The target is the bacterial divalent-cation tolerance protein CutA.

Target sequence: MSSRKIVLAYCTFPDRETAARICEILVREGTIACANVTTPHLAIYAWQGQVHKEEESAAWLKTTTTKKAALKERIRAIHPYQNPCLIFLDICDGLPDFLKWVYVQSL

Starting nanobody, numbered sequentially along the chain: DVQLVESGGGVVQPGGSLRLSCVASGYTFGTSYTGWYRQAPGKEREKVAHIYGRFEGLYADSAKGRFTISRDESKNTVYLQMNSLRPEDTAAYYCRALGDFGRPPYWGQGTLVTVSS

This is the structural model for those sequences.
């Protein structure tokens, strides 16, 4: 299976429980093949000239190139942030059987 | 200016119930992410429950089966129904709303809940 058909997405959430709920919905709907929800982390950002720190959780999402638009639409619809972080990374290589599995799960 | 105001705290006996309310001004809850947190004396603040969208609330293990988060969009209010209260639920309870586009969250001033015989 060509890695060019598979993408990795990074998405952040206000907490781990929300990340887990949304990722489960996306898997059940076939929008993504699987997700890895991380332990909480510090989000560091600037607002009105000051640096803020807040606890967040992230998830790594695995899906197909053709599902990118559907994933963006679905995240916009169900994510608690008005402008959530959702970014994509191209995959240059991977184990063929795993890439095939991702492709089949995201049909 | 955004202001979140909690109410409904008080003193109750173990096994009792309370309903906390959080009313917003200068901010519309709608279906946005809103949570309840608590802080007992000498302890760190902890999340109790949160709700967003049209989903059921999510709860800390200590609250599951006893507490229910809900909202009334027409009153711009979020509630925490607390049943089967225990002495270890004694704390100041705070309402928290997310800011937009990475803004800091908004917090209320807190309402005190005391569970004692």
């Amino acid at each position: 299976m060509s890695s060019r058909k598979i993408v990795l997405a990074y998405c952040t959430f206000p907490d781990r429980e929300t990340a887990a709920r949304i990722c489960e919905i996306l898997v059940r709907e076939g929008t993504i093949a699987c997700a890895n929800v991380t332990t909480p982390h510090l989000a560091i950002y600037a607002w009105q000239g000051q640096v803020h720190k807040e606890e967040e959780s992230a998830a790594w999402l695995k899906t197909t190139t053709t599902k990118k638009a559907a994933l963006k639409e679905r995240i916009r619809a169900i994510h608690p942030y008005q402008n959530p972080c959702l970014i994509f990374l191209d995959i240059c290589d991977g184990l063929p059987d795993f890439l095939k599995w991702v492709y089949v799960q995201s049909l | 200016d955004v202001q979140l105001v909690e109410s409904g705290g008080g003193v109750v006996q173990p096994g009792g119930s309370l309903r906390l309310s959080c009313v917003a001004s200068g901010y519309t809850f709608g279906t946005s992410y809103t949570g309840w947190y608590r802080q007992a004396p000498g302890k760190e603040r902890e999340k109790v429950a949160h709700i967003y969208g049209r989903f059921e609330g999510l709860y800390a293990d200590s609250a599951k089966g006893r507490f229910t988060i809900s909202r009334d969009e027409s009153k711009n209010t979020v509630y925490l129904q607390m049943n089967s209260l225990r002495p270890e639920d004694t704390a100041a309870y705070y309402c928290r709303a997310l800011g937009d586009f990475g803004r800091p969250p908004y917090w209320g001033q807190g309402t005190l809940v005391t569970v004692s015989s």

Every structure here is predicted, and every effect comes from comparing computed interfaces rather than from measurement.

## Variant 1

Classify the joint effect of the binder mutations Y52L, F101L and P104V on predicted affinity: enhancing, neutral or detrimental?

Result: Detrimental. In the starting binder, Y52 in CDR2 rests against target T18, I22 and P80. In CDR3, F101 meets target Q82 and N83, and P104 meets target W47 and H52. The variant cannot be placed reliably, so a cost from losing aromatic surface is only an inference. The starting design remains the template, the best design so far, on which new mutations are made.

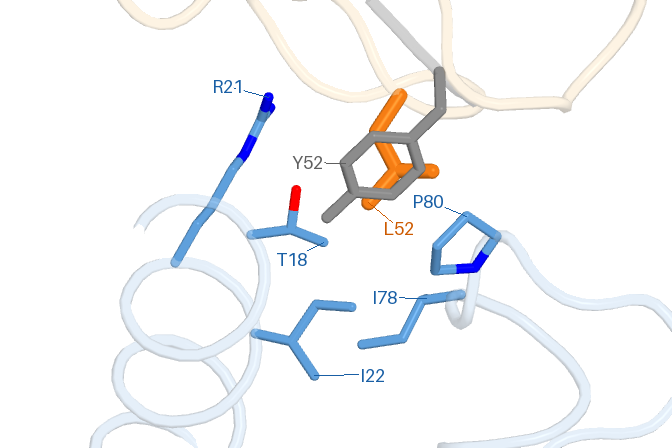
Y52L beside target T18, R21, I22, I78 and P80, with the old side chain gray, the new one orange and target residues blue. Dashes in these pictures mark polar contacts in a single prediction; a bond that most other predictions lack is treated as absent in the text.

## Variant 2

Are Y33L, L58Q and L98V likely to hurt the interaction with the target?

Result: Yes, they are predicted to hurt it. Template Y33 in CDR1 lies against target P14 and P80 and hydrogen-bonds to D15. Binder L58 touches target E17 and R21, and binder L98 touches target Y81. No dependable pose emerges for the variant. Leucine lacks tyrosine's ring and hydroxyl, which may contribute, but the three effects cannot be separated.

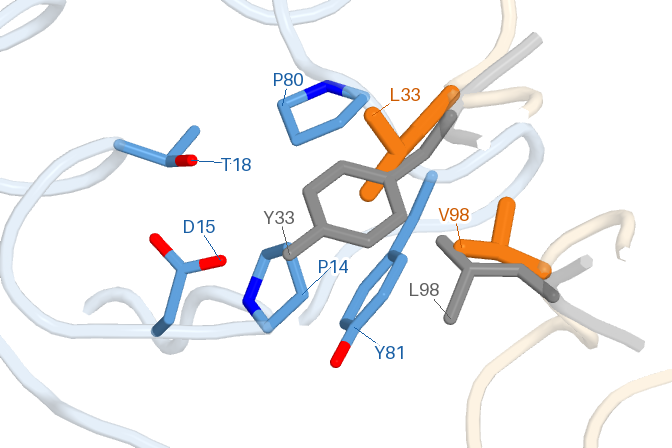
Y33L and L98V with target P14, D15, T18, P80 and Y81.

## Variant 3

True or false: compared with the template, F55L, E56L and P104L change binding very little?

Result: False; predicted binding deteriorates. Template F55 sits against target R21, I25 and I78, binder E56 has a backbone hydrogen bond with target R21, and binder P104 contacts target W47 and H52. The variant's placement is too uncertain to show what the leucines do, and the template stays unchanged.

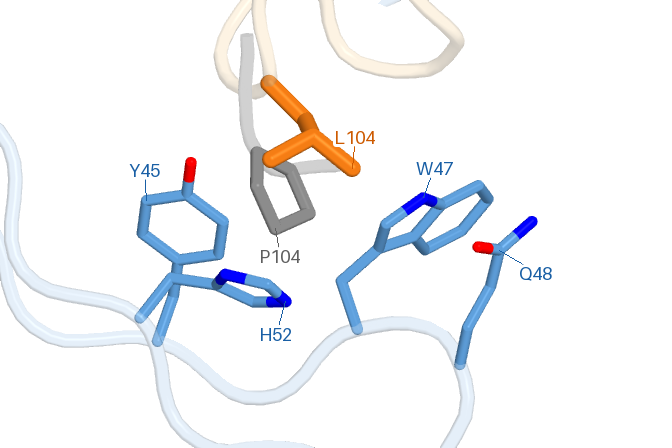
P104L near target Y45, W47, Q48 and H52.

## Variant 4

In terms of binding, is the variant with F55L, G102S and P104I an improvement or a regression?

Result: A predicted improvement, and it becomes the template. Binder L55 keeps the contacts with target R21, I25 and I78, so this partly hydrophobic patch seems not to need a ring. Where binder G102 only grazes target Y45, S102 forms a backbone hydrogen bond with it and leans on target W47. Binder I104 retains target H52 but leaves W47.

The pose also shifts. Binder T28 and S32 reach target Q82, while binder Y33 trades its contact with target P14 and its bond to D15 for a backbone bond with P80. No single mutation can be credited.

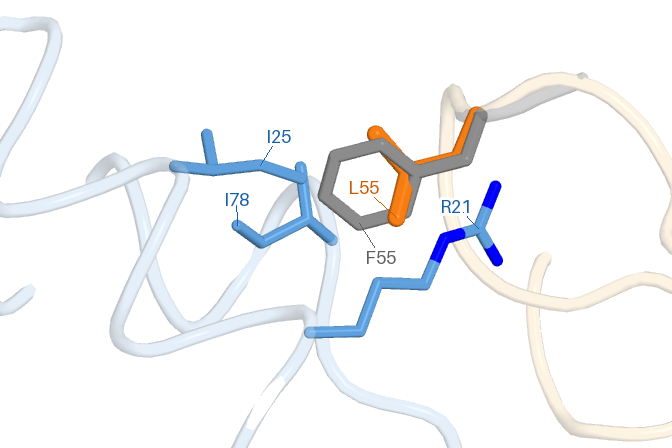
F55L with target R21, I25 and I78, the old binder overlaid on the new pose.

## Variant 5

Does binding rise after S32N, L58Y and P105G?

Result: No, it is predicted to fall sharply. Template S32 touches and hydrogen-bonds to target Q82, binder L58 touches target R21, and binder P105 has no stable partner. Replacing a rigid proline with glycine may loosen CDR3, but there is no trustworthy structure to check that against.

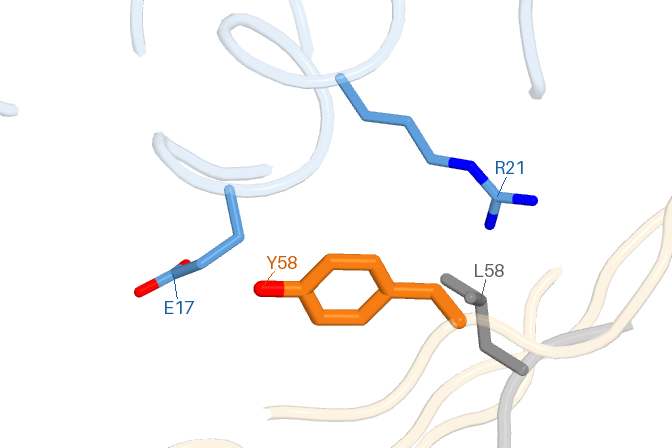
L58Y beside target E17 and R21.

## Variant 6

What do S32N, R54G and F101I do to binding?

Result: They weaken predicted binding. Binder N32 still touches target Q82 but lacks serine's hydrogen bond. Binder G54 loses the backbone bond with target A77, and binder I101 keeps target W47 while giving up N83. Although binder I104 gains target W47, the backbone bonds from binder T28 to target Q82 and binder S102 to target Y45 disappear. A thinner hydrogen-bond network plausibly explains the decline.

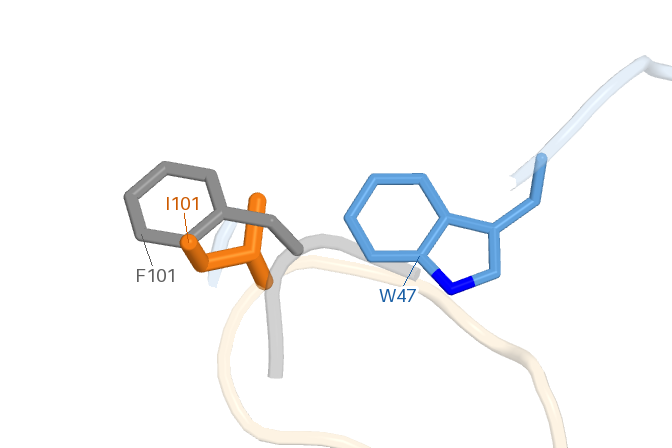
F101I with target W47, the old binder overlaid on the new pose.

## Variant 7

Is the effect of S32N with Y52F on predicted affinity enhancing, neutral or detrimental?

Result: Strongly detrimental. Template S32 hydrogen-bonds to target Q82, and template Y52 bonds to target R21 while lying against it, T18, I22 and P80. Both bonds could be at risk, though the variant yields no reliable pose. S32N recurs in these setbacks, but never alone.

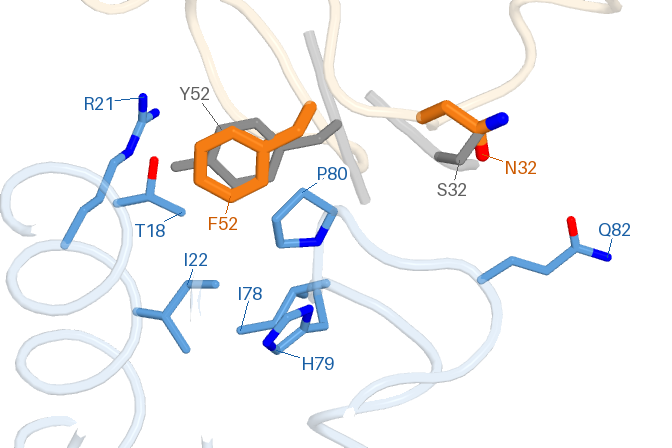
Y52F and S32N with target T18, R21, I22, P80 and Q82.

## Variant 8

Would Y52F, L58Y and D100S be expected to hurt the interaction?

Result: No, they are predicted to help, and all three join the template. Binder F52 lets go of target R21 but keeps T18, I22 and P80, a largely nonpolar surface suited to a phenyl ring. Binder position 58 switches from target R21 to E17. Whereas binder D100 only brushes target Q82 and N83, S100 settles against Q82 with a backbone-to-backbone hydrogen bond, perhaps because a small neutral residue can approach more closely.

The pose shifts again. Binder Y33 regains target P14 and its bond to D15, and the binder's framework K47 forms a salt bridge with target D15. The links from binder T28 and S32 to target Q82 are lost, as is the backbone bond from binder Y33 to target P80.

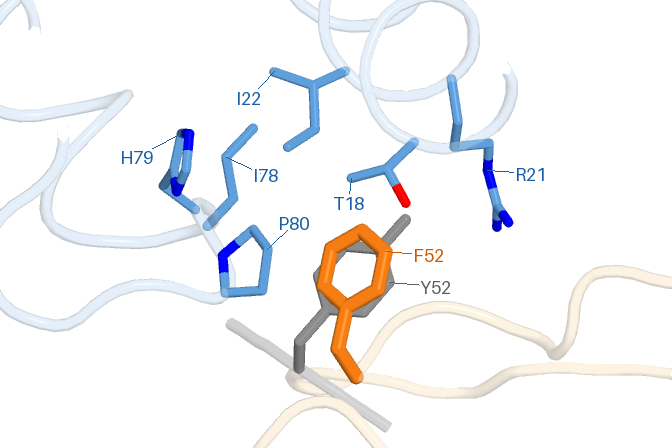
Y52F among target T18, R21, I22, I78, H79 and P80.

## Variant 9

True or false: S100G and F101D leave binding nearly unchanged?

Result: False; modelled binding deteriorates. Binder G100 loses the backbone bond to target Q82 and hardly reaches it. Binder D101 keeps target W47 but not Q82 or N83, and binder S102 loses its bond to target Y45. New links from binder L98 to target Y81 and binder R103 to target N83 apparently fail to compensate. A short, charged side chain probably covers this surface less well than phenylalanine.

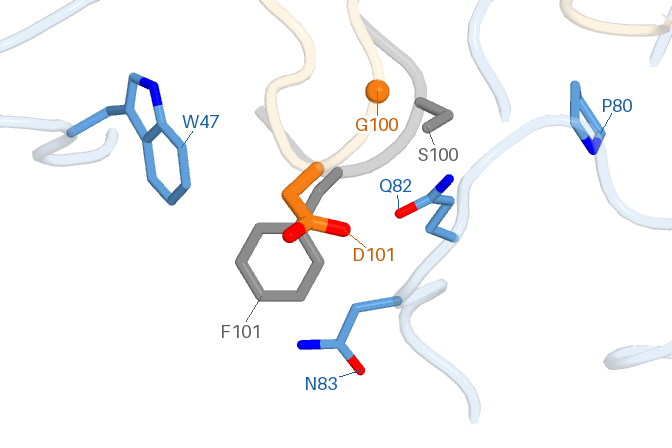
F101D and S100G with target W47, P80, Q82 and N83.

## Variant 10

Is the variant with L98I and R103K an improvement or a regression over the template?

Result: Neither; its predicted binding is on par, and the template stays. Binder L98 rests on target P14, whereas I98 only skims P14 and Y81. Binder K103 keeps target Y81 and loses arginine's salt bridge to target E56, while its contact with target Y45 becomes a backbone hydrogen bond. Binder H50 also gains target E17, so gains and losses may cancel.

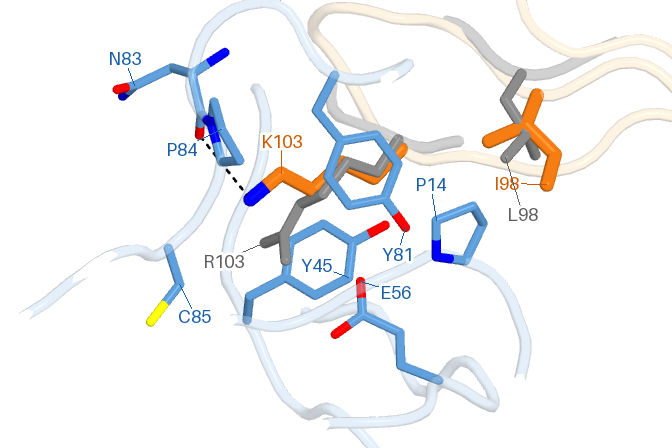
R103K and L98I with target P14, Y45, E56, Y81 and N83.

## Variant 11

Does binding rise after S32N and P105G?

Result: No, computed binding falls steeply, and no convincing pose is found. Template P105 lies against target E54, so glycine may cost both that contact and loop rigidity. Binder S32 has no steady partner in this template, so its contacts cannot explain any harm from S32N.

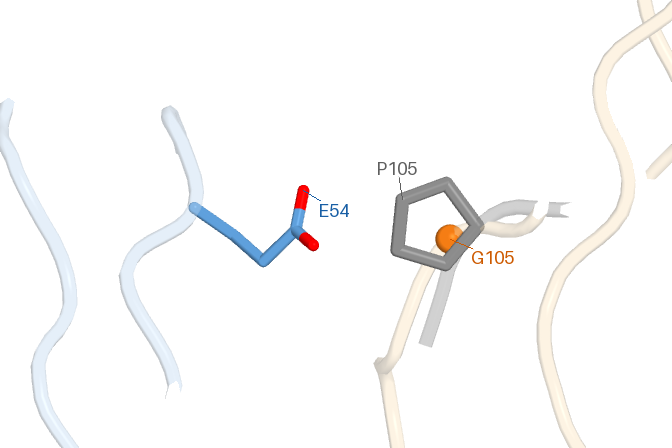
P105G beside target E54.

## Variant 12

What do G99D and R103K do to binding?

Result: They strengthen predicted binding and are carried forward. Binder position 99 has no lasting target contact before or after. Binder K103 keeps target Y81 but gives up Y45 and the salt bridge to target E56, while binder H50 gains target E17. These contacts do not readily explain the gain; an indirect effect on loop shape or charge is possible.

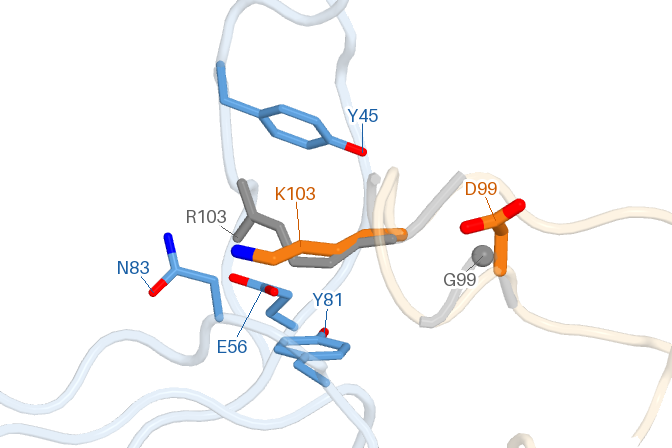
R103K and G99D with target Y45, E56, Y81 and N83.

## Variant 13

Classify the effect of L98Y, F101I and S102E on predicted affinity: enhancing, neutral or detrimental?

Result: Highly detrimental. Template L98 touches target P14, and template F101 spans target W47 and Q82. Binder S102 lies on target W47 with a backbone bond to Y45. Larger residues at binder positions 98 and 102 might crowd the loop, but the variant's pose is too doubtful to confirm this.

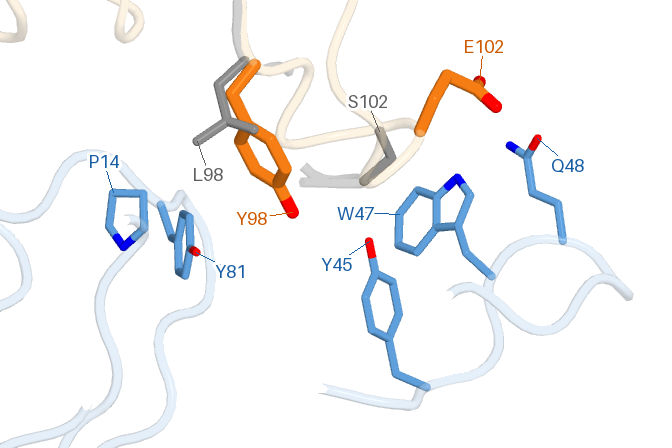
L98Y and S102E with target P14, Y45, W47, Q48 and Y81, the variant overlaid on the template's pose.

## Variant 14

Are G57P and L98I likely to hurt the interaction?

Result: No, the prediction is that they help, and this variant becomes the template. Neither glycine nor proline at binder position 57 steadily contacts the target. Binder I98 exchanges leucine's contact with target P14 for a light touch on P14 and Y81, and binder K103 gains a backbone bond to target Y45. Proline may stiffen CDR2 in a useful shape, although its effect is not isolated.

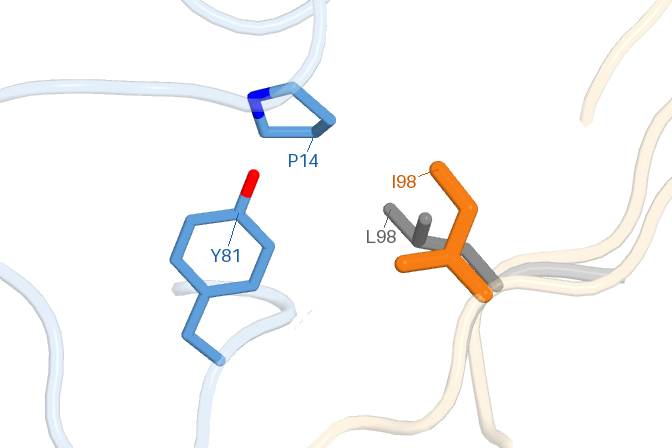
L98I with target P14 and Y81.

## Variant 15

True or false: S100G, F101E and K103G make little difference to binding?

Result: False; predicted binding worsens. The binder's new glycines keep the backbone bonds to target Q82 and Y45, but both lose target Y81. Binder E101 holds target W47 and loses Q82. Backbone bonds alone seem insufficient without side chains to fill the space around them.

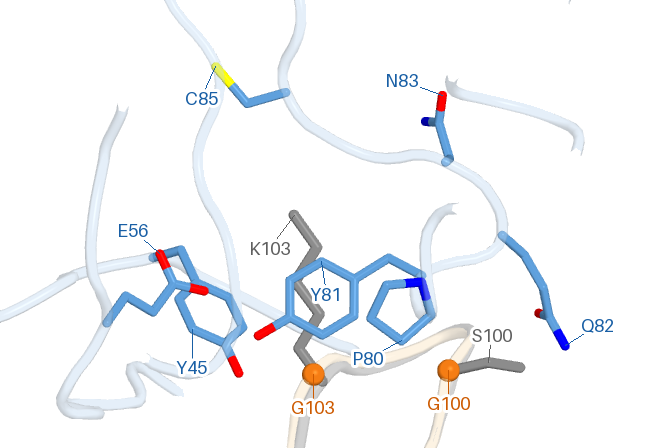
K103G and S100G with target Y45, P80, Y81 and Q82.

## Variant 16

For binding, are Y58H, S102W and P105H together an improvement or a regression?

Result: A large predicted regression. Binder H58 still meets target E17, and binder H105 adds a hydrogen bond to target E54. Binder W102, however, stays on target W47 without the backbone bond to Y45. Despite some new contacts elsewhere, binder L55, S100 and F101 lose target I25, Y81 and W47, respectively. The bulky tryptophan may be displacing its neighbors.

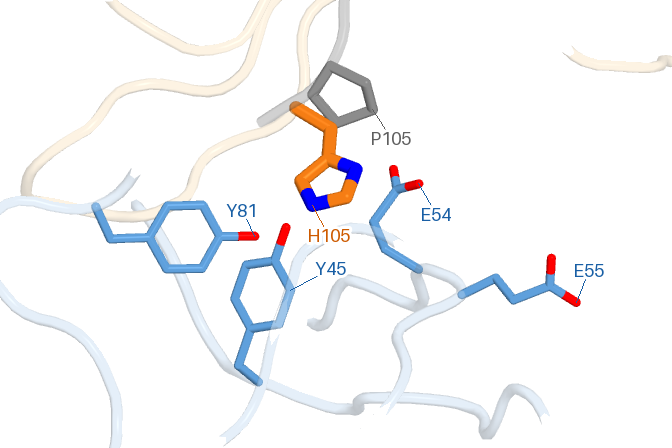
P105H near target Y45, E54, E55 and Y81.

## Variant 17

Does binding rise with Y33N, Y58H and S100G?

Result: No, it drops greatly in the prediction. Binder N33 touches target P80 in place of tyrosine's contacts with P14 and D15, including the hydrogen bond. Binder H58 bonds to target E17 and touches R21, but binder G100 loses target Y81 and binder K103 loses its bond to target Y45. Asparagine may be too short to do tyrosine's job, though the other mutations could share the blame.

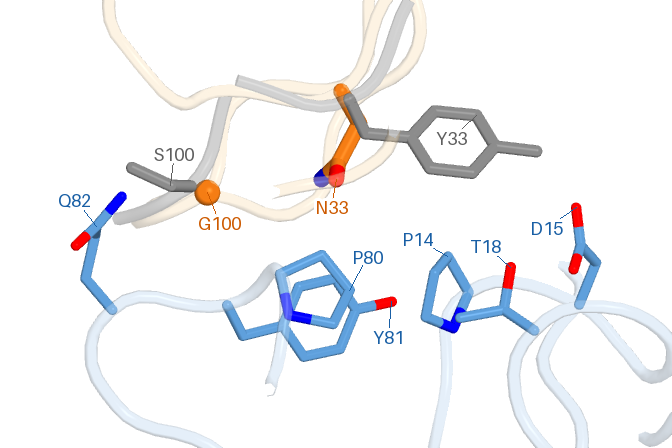
Y33N and S100G with target P14, D15, P80, Y81 and Q82.

## Variant 18

What do H50Y, F52R and K103M do to binding?

Result: They greatly weaken predicted binding. Binder Y50 loses histidine's contact with target E17. Binder R52 leaves target T18, I22 and P80 and lies beside R21, where the like charges probably repel. Binder M103 preserves lysine's contacts with target Y45 and Y81, making it a less likely cause. Elsewhere, binder E56 gains a salt bridge to target R21, binder L55 moves from target I25 to I22, and binder F101 loses target W47.

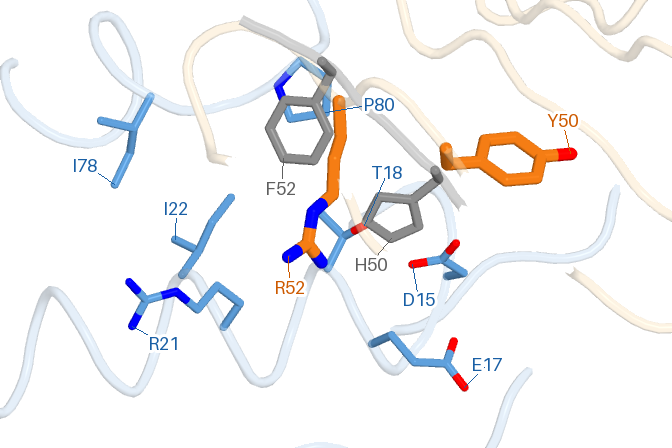
F52R and H50Y with target E17, T18, R21, I22 and P80.

## What the predictions favor

The best design is variant 14, with far better predicted binding than the start and a confidently modelled interface. It carries Y52F, F55L, G57P, L58Y, L98I, G99D, D100S, G102S, R103K and P104I.

Final sequence: DVQLVESGGGVVQPGGSLRLSCVASGYTFGTSYTGWYRQAPGKEREKVAHIFGRLEPYYADSAKGRFTISRDESKNTVYLQMNSLRPEDTAAYYCRAIDSFSKIPYWGQGTLVTVSS

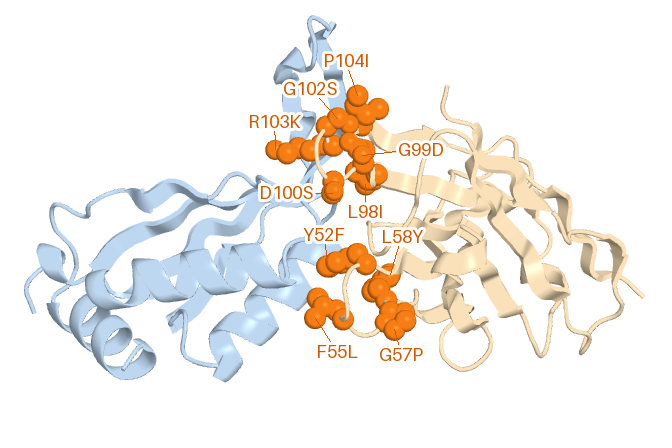
The final complex, with the target pale blue, the binder pale orange and side chains that differ from the start as orange spheres.

Because the mutations come in groups, preferences at single positions are inferences. Around the target's helices and the nearby loop, the predictions favor binder Y33 against target P14 and D15, and a positive binder K47 pairing with target D15 and E17. They also favor an aromatic binder residue 52 on target T18, I22 and P80, a hydrophobic binder L55 on target I25, and binder H50 and Y58 on target E17.

In CDR3, they favor serines at binder positions 100 and 102, with backbone bonds to target Q82 and Y45, flanking a phenylalanine that spans target W47 and Q82. A long side chain at binder 103 covers target Y81, and its salt bridge appears dispensable. Binder I104 and P105 rest on target H52 and E54. Binder P57 and D99 accompany gains without steady target contact.

The predictions disfavor combinations that put positive charge at binder 52, remove the ring at 33 or 101, enlarge S102, introduce glycine at 100, 103 or 105, or include S32N.